# Fitting a nanobody to a mixed surface on OP10G_1711

The target, UPF0102 protein OP10G_1711 from Fimbriimonadaceae, presents a surface where nonpolar side chains lie among polar and charged ones. A binder has to cover the greasy parts without stripping water from polar groups that it cannot supply with new partners. A computed interface score, rather than any experiment, lies behind every effect on binding described here, and the structures are predictions too.

Target sequence: MPNLRSVGRLAEDRAADFLIQEGFTIVTRRYKARHGELDLIALEGDLLVFVEVKERRKAGYVPEESIGDAKRRSLFLAGQQYLADVEEPEREVRFDLITIDADGLRHYRDILSE

Starting nanobody: QVQLVETGGGLVQPGGSLRLSCTASGFTSRIPYMTWYRQAPGKQRELVAVIASESGRTNYTDSVRGRFTISRDNTKNMVYLQMNSLKPEDTAVYYCNVNRGRSWGQGTQVTVSS

Residues are numbered sequentially along each chain, not by an antibody scheme. Mutations are always in the binder, mostly thought of by the loop they sit in: CDR1, CDR2 or CDR3. Each mutant is made from, and compared with, the best design so far, called the baseline. The starting nanobody is the first baseline, and the model cannot place it reliably on the target.

## Across the three binder loops

Y33M, in CDR1, is expected to reduce affinity. It exchanges an aromatic ring and its hydroxyl for a flexible thioether chain. Neither version docks convincingly, so the loss cannot be traced to a contact.

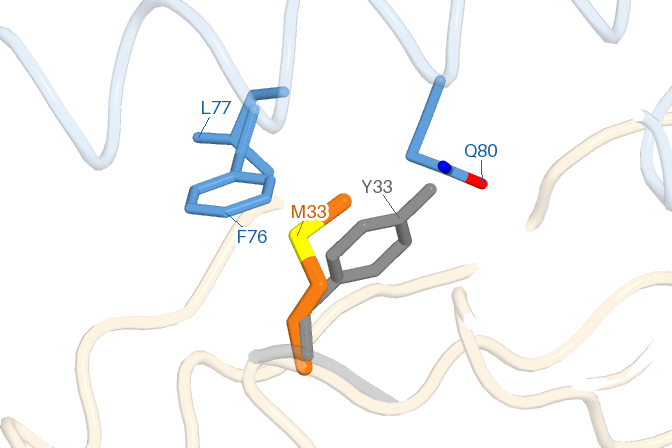
Y33M near target F76, L77 and Q80, with the old binder overlaid on the new pose; in the close-ups, old side chains are gray, new ones orange and target residues blue. The close-ups each come from a single predicted structure, whose polar contacts are dashed; the text counts only contacts that most of the models share.

Y33R with N59G scores below the baseline. The pair puts a positive charge in CDR1 and removes an amide side chain from CDR2. The binding mode remains uncertain, and the two effects cannot be separated.

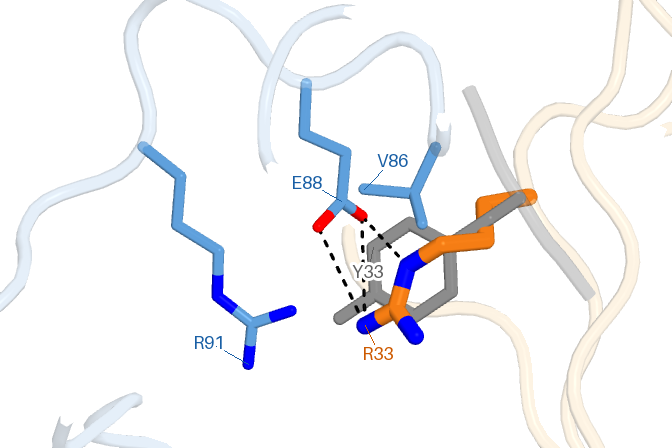
Y33R with target V86, E88 and R91, the old binder overlaid on the new pose.

With P32N and N99D, the modelled interaction gets weaker. CDR1 loses the backbone restraint of proline, while CDR3 gains a negative charge. There is no dependable complex in which to examine either change.

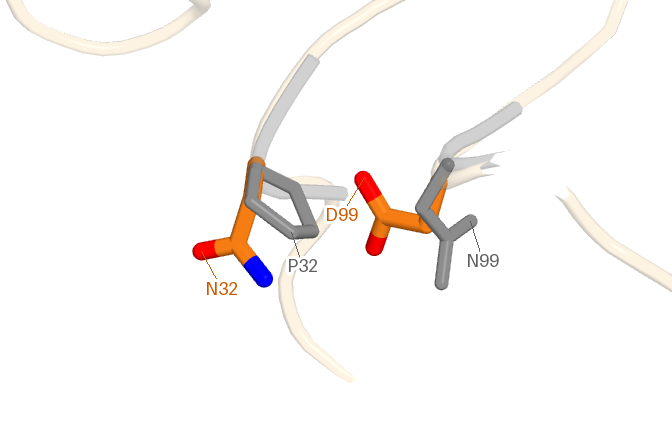
P32N and N99D, the old binder overlaid on the new pose, with no target residue near enough to draw.

The Y33F and R100V mutant is expected to be a weaker binder. It drops a hydroxyl from CDR1 and a positive charge from CDR3. Making these positions greasier does not settle the nanobody onto a site.

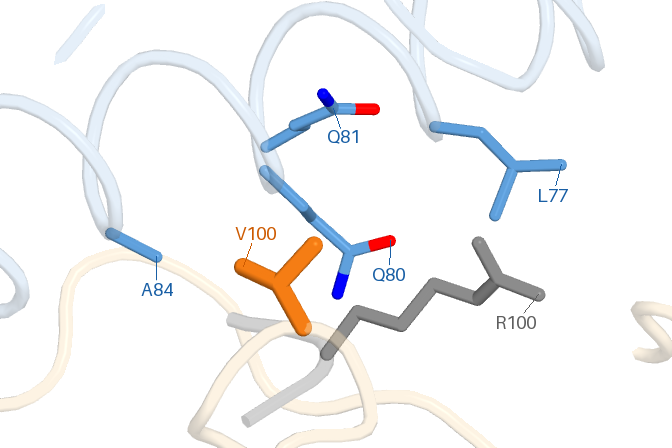
R100V with target L77, Q80, Q81 and A84, the old binder overlaid on the new pose.

N99D on its own scores below the baseline. Aspartate is almost the same shape as asparagine, which points to the added charge or the lost hydrogen-bond donor. With the placement unresolved, that is only an inference.

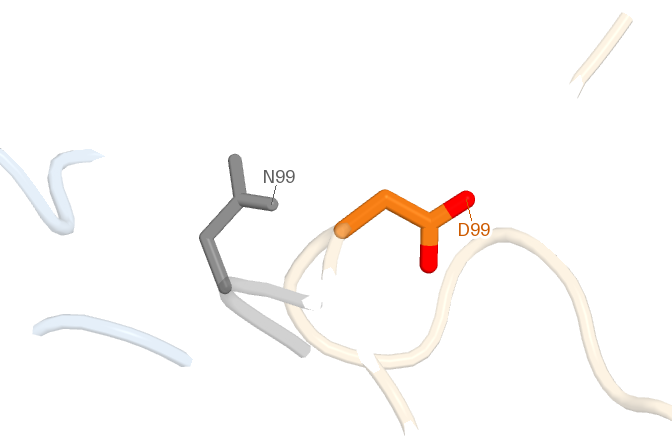
N99D, the old binder overlaid on the new pose, with no target residue within drawing range.

R102H, in CDR3, is expected to reduce affinity. Histidine is shorter than arginine and mostly neutral at physiological pH, but the docking is too uncertain to show which difference matters.

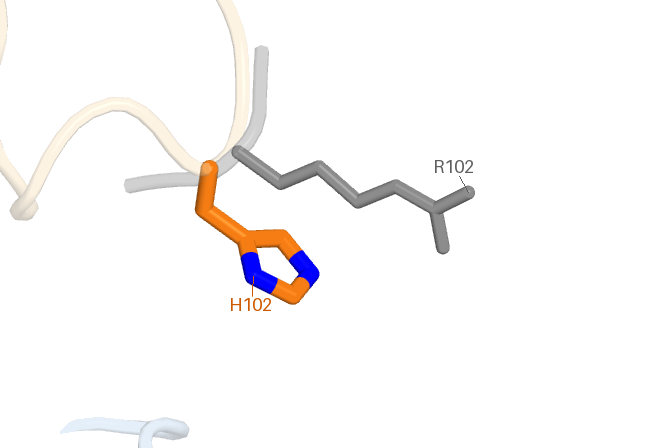
R102H, the old binder overlaid on the new pose, with no target residue close enough to show.

For P32S with R100G, the modelled interaction gets weaker. Both mutations allow the backbone more freedom, which could raise the cost of ordering the loops. No trustworthy contacts are available to test that idea.

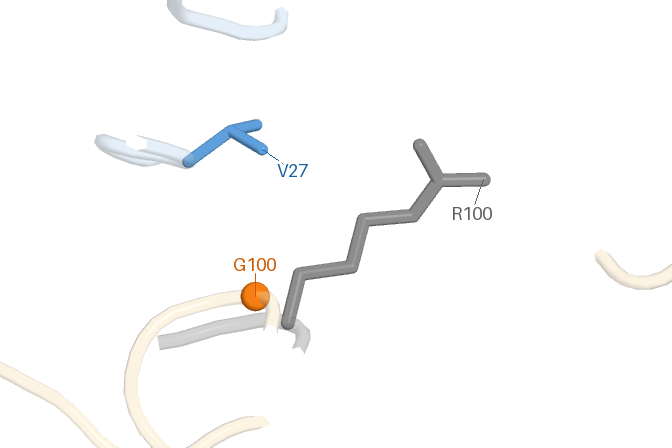
R100G and target V27, the old binder overlaid on the new pose.

N59S scores below the baseline. This CDR2 position stays polar but has a shorter reach. The complex is again ill-defined, so the starting sequence remains the baseline, and comparisons among these poorly placed designs deserve caution.

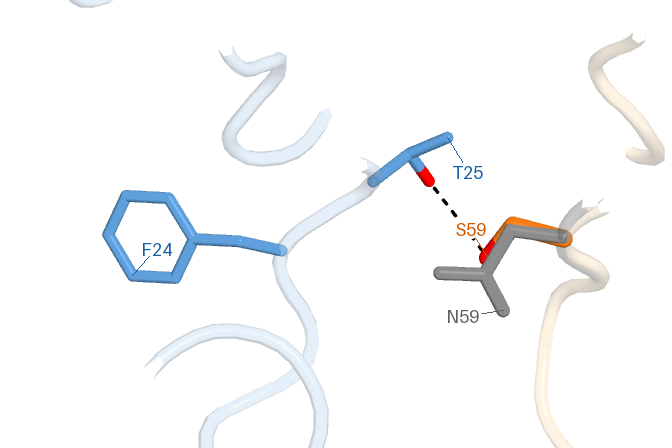
N59S with target F24 and T25, the old binder overlaid on the new pose.

## CDR2 and the target strand

A52T is expected to enhance affinity, and it becomes the baseline. The nanobody now takes up a well-defined position, with its T52 resting against V27 on a target strand. Threonine adds a methyl group and a hydroxyl to alanine's small frame, and plausibly reaches a nonpolar surface that alanine covers poorly. It may also help shape CDR2, since one small contact need not account for the whole change in docking.

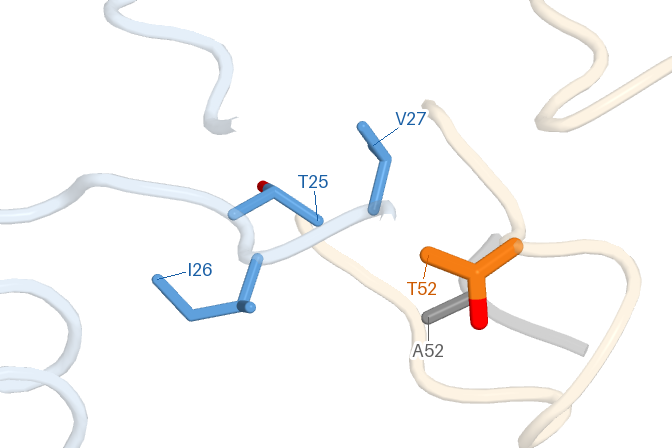
A52T beside target T25, I26 and V27.

## CDR1 and CDR3 around the end of the target helix

With R30L and G101R, the modelled interaction gets stronger, and both mutations are carried forward. In CDR1, R30 only grazes target T28, Y31, D85 and V86. L30 lies against V86, and its backbone forms a hydrogen bond with the backbone of target D85. Binder S29 loses its own bond to that residue's backbone.

In CDR3, G101 offers a backbone hydrogen bond to target E88. R101 instead leans on E88 and forms a salt bridge with E87. Leucine suits the nonpolar end of the helix and arginine suits the acidic loop after it, but this mutant cannot divide the credit.

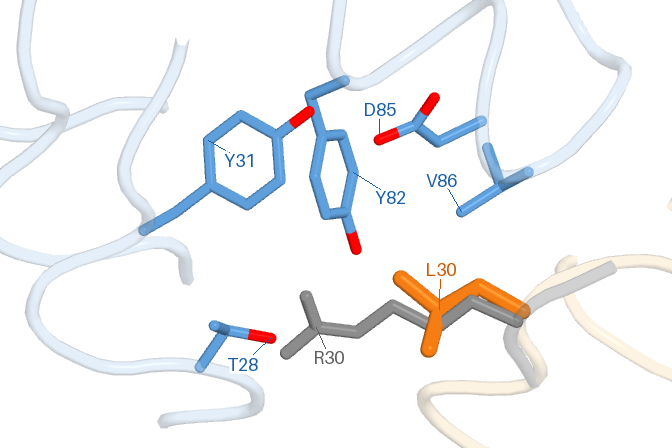
R30L among target T28, Y31, Y82, D85 and V86.

P32F scores far below this baseline and is set aside. Proline touches only target V86, whereas phenylalanine reaches V27, T28, Y31, Y82 and V86, and binder R101 gains contact with target E87. The losses lie nearby: binder S29 gives up its hydrogen bond and close contact with E87, and L30 loses its backbone bond to D85. The ring appears to fit the target at the expense of the rest of CDR1.

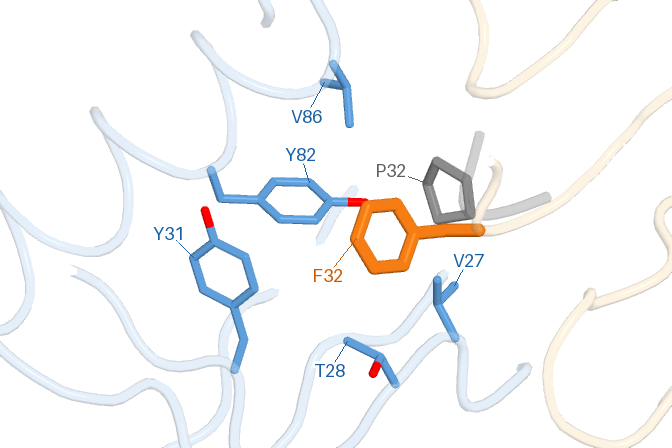
P32F among target V27, T28, Y31, Y82 and V86.

L30R together with P32F is expected to enhance affinity greatly, and this mutant becomes the baseline. F32 reaches the same five target residues, bridging strand and helix where proline meets only V86. The restored R30 merely brushes target T28, giving up leucine's contacts with D85 and V86, and binder S29 again loses its hydrogen bond to E87. Elsewhere, binder E54 gains a hydrogen bond to target T28, R101 gains one to the backbone of V86, and R102 settles against E88.

This mutant differs from the preceding one only at position 30, so arginine is strongly favored over leucine when F32 is present. A possible reason is that L30 and F32 compete for room around target V86, while the flexible arginine can turn toward solvent. A residue with useful-looking contacts can become a liability when its neighbor changes.

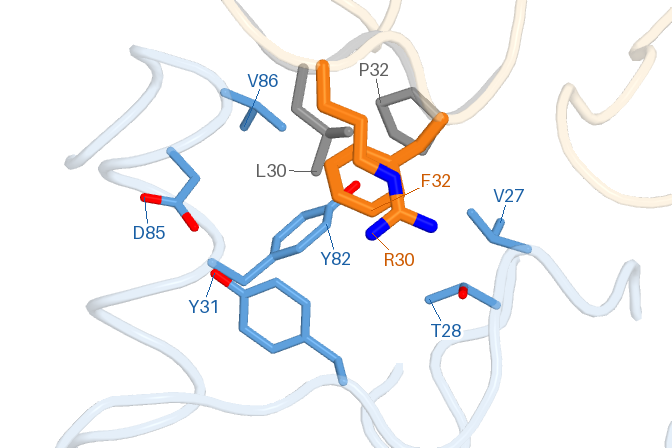
P32F and L30R with target V27, T28, Y31, Y82, D85 and V86.

The F32I and Y33G mutant is expected to be a much weaker binder, and its position on the target becomes uncertain. In the baseline, F32 spans strand and helix, while Y33 covers target V27 and L43 and hydrogen-bonds to R91. Isoleucine is hydrophobic but lacks the broad ring, and glycine has no side chain. Losing both aromatics probably hollows out the nonpolar center of the interface, though their separate shares are unknown.

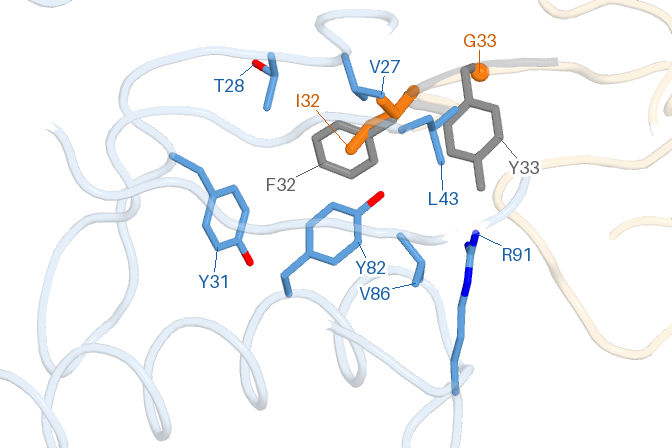
F32I and Y33G, overlaid on the earlier design's pose, with target V27, T28, Y31, L43, Y82, V86 and R91.

## Polar contacts along the strand and the acidic loop

N59L makes the modelled interaction much weaker, and the docking is no longer reliable. In the baseline, binder N59 hydrogen-bonds to target T25 and to the backbone of G23. Leucine is similar in size, but its side chain can make neither bond. The position seems to need a polar group with the right reach, which would also fit the earlier, less certain results with serine and glycine.

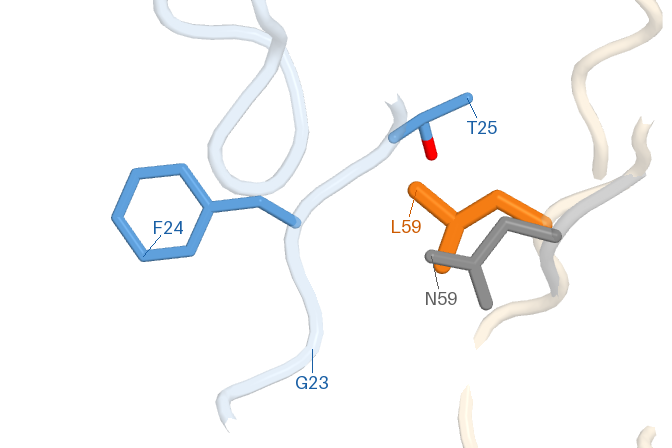
N59L, overlaid on the earlier design's pose, with target G23, F24 and T25.

S29R with R101N leaves predicted affinity about the same, and the baseline is kept. Binder R101 lies against target E87, forms a salt bridge with it and hydrogen-bonds to the backbone of V86, whereas N101 only skims E88. Meanwhile, position 29 goes from a serine at the fringe of target D85, V86 and E87 to an arginine that presses on D85 and E87 and pairs with the charge of E87. The salt bridge effectively moves from CDR3 to CDR1, suggesting that either loop can supply the positive partner.

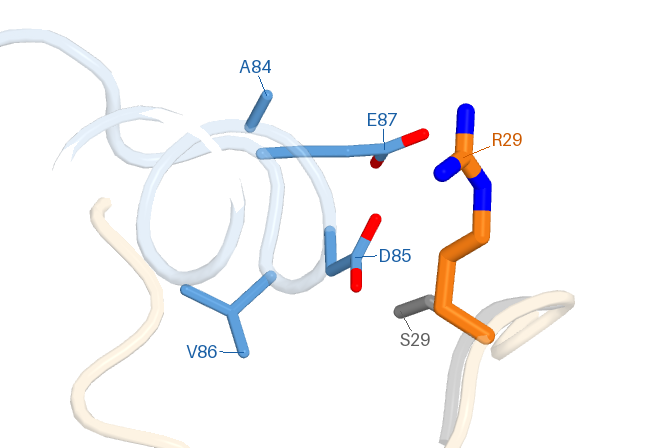
S29R beside target A84, D85, V86 and E87.

N99L is expected to reduce affinity sharply, and the model loses its clear placement of the binder. N99 sits against target V86 and uses its own backbone to hydrogen-bond to R91. Leucine might seem a good neighbor for valine and could in principle keep that bond, so these contacts do not explain the loss. Since aspartate also fared worse, in the starting sequence, the neutral amide may matter for the local shape of CDR3.

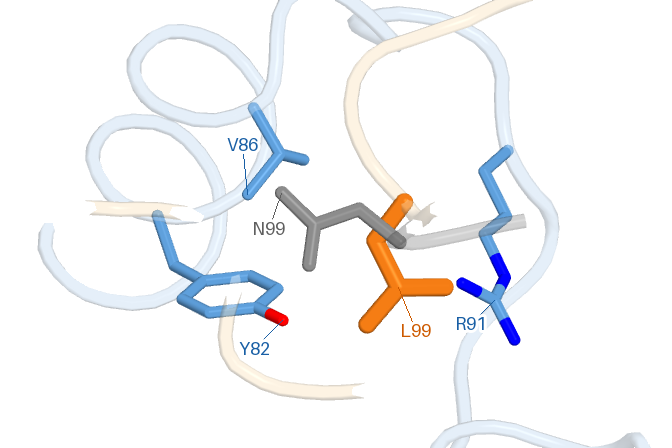
N99L, overlaid on the earlier design's pose, with target Y82, V86 and R91.

N59L combined with R101W scores far below the baseline, without a well-defined complex. The CDR2 side chain again cannot bond to target G23 and T25, and tryptophan cannot replace the salt bridge from binder R101 to target E87. Because N59L alone causes a large predicted loss, this mutant says little about tryptophan beyond its failure to compensate.

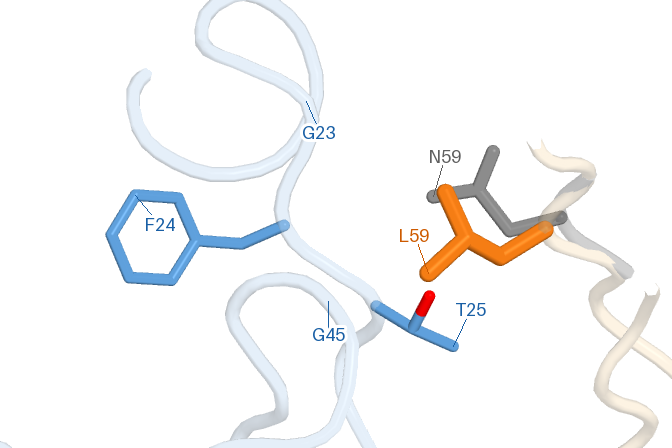
N59L, overlaid on the earlier design's pose, with target G23, F24, T25 and G45.

## The whole interface

The best design carries P32F, A52T and G101R, with position 30 back at its original arginine. It is expected to be a much stronger binder than the starting nanobody, and its interface is predicted with confidence.

Final sequence: QVQLVETGGGLVQPGGSLRLSCTASGFTSRIFYMTWYRQAPGKQRELVAVITSESGRTNYTDSVRGRFTISRDNTKNMVYLQMNSLKPEDTAVYYCNVNRRRSWGQGTQVTVSS

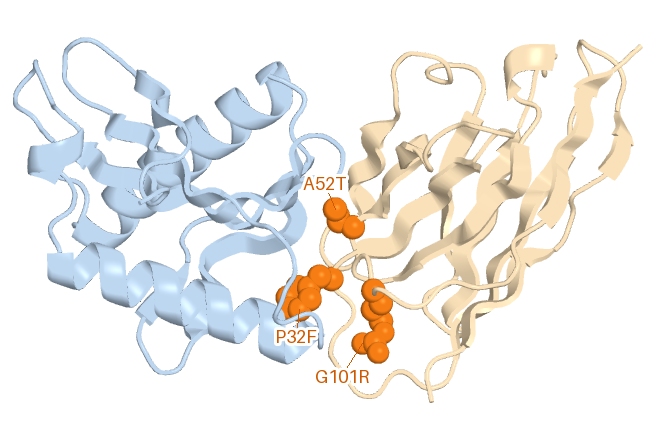
The final complex, with the target in pale blue, the binder in pale orange and the side chains that differ from the start as orange spheres.

The predictions favor an aromatic center. Binder F32 covers target V27, T28, Y31, Y82 and V86, while Y33 meets V27, L43 and R91. Position 30 does much better as arginine than as leucine beside F32. Threonine is favored over alanine at 52, although its contact with target V27 is not among the main ones in the final complex.

Around that center, the models favor well-placed polar groups. Binder N59 bonds to target G23 and T25, E54 bonds to T28, and N99 lies by V86 and R91. Positive charges meet the target's acids: binder R100 pairs with D46, despite lying close to the like charge of target R91, R101 pairs with E87, and R102 with E88. An arginine at 29 appears able to take over the pairing with E87. Further contacts, untested by mutation, join binder Y37 to target D46, L47 to G45, and R57 to I20.

The predictions argue against removing both CDR1 aromatics, combining L30 with F32, or replacing N59 or N99 with leucine. They favor rings over the target's nonpolar patch, with hydrogen-bonding and positively charged side chains around it.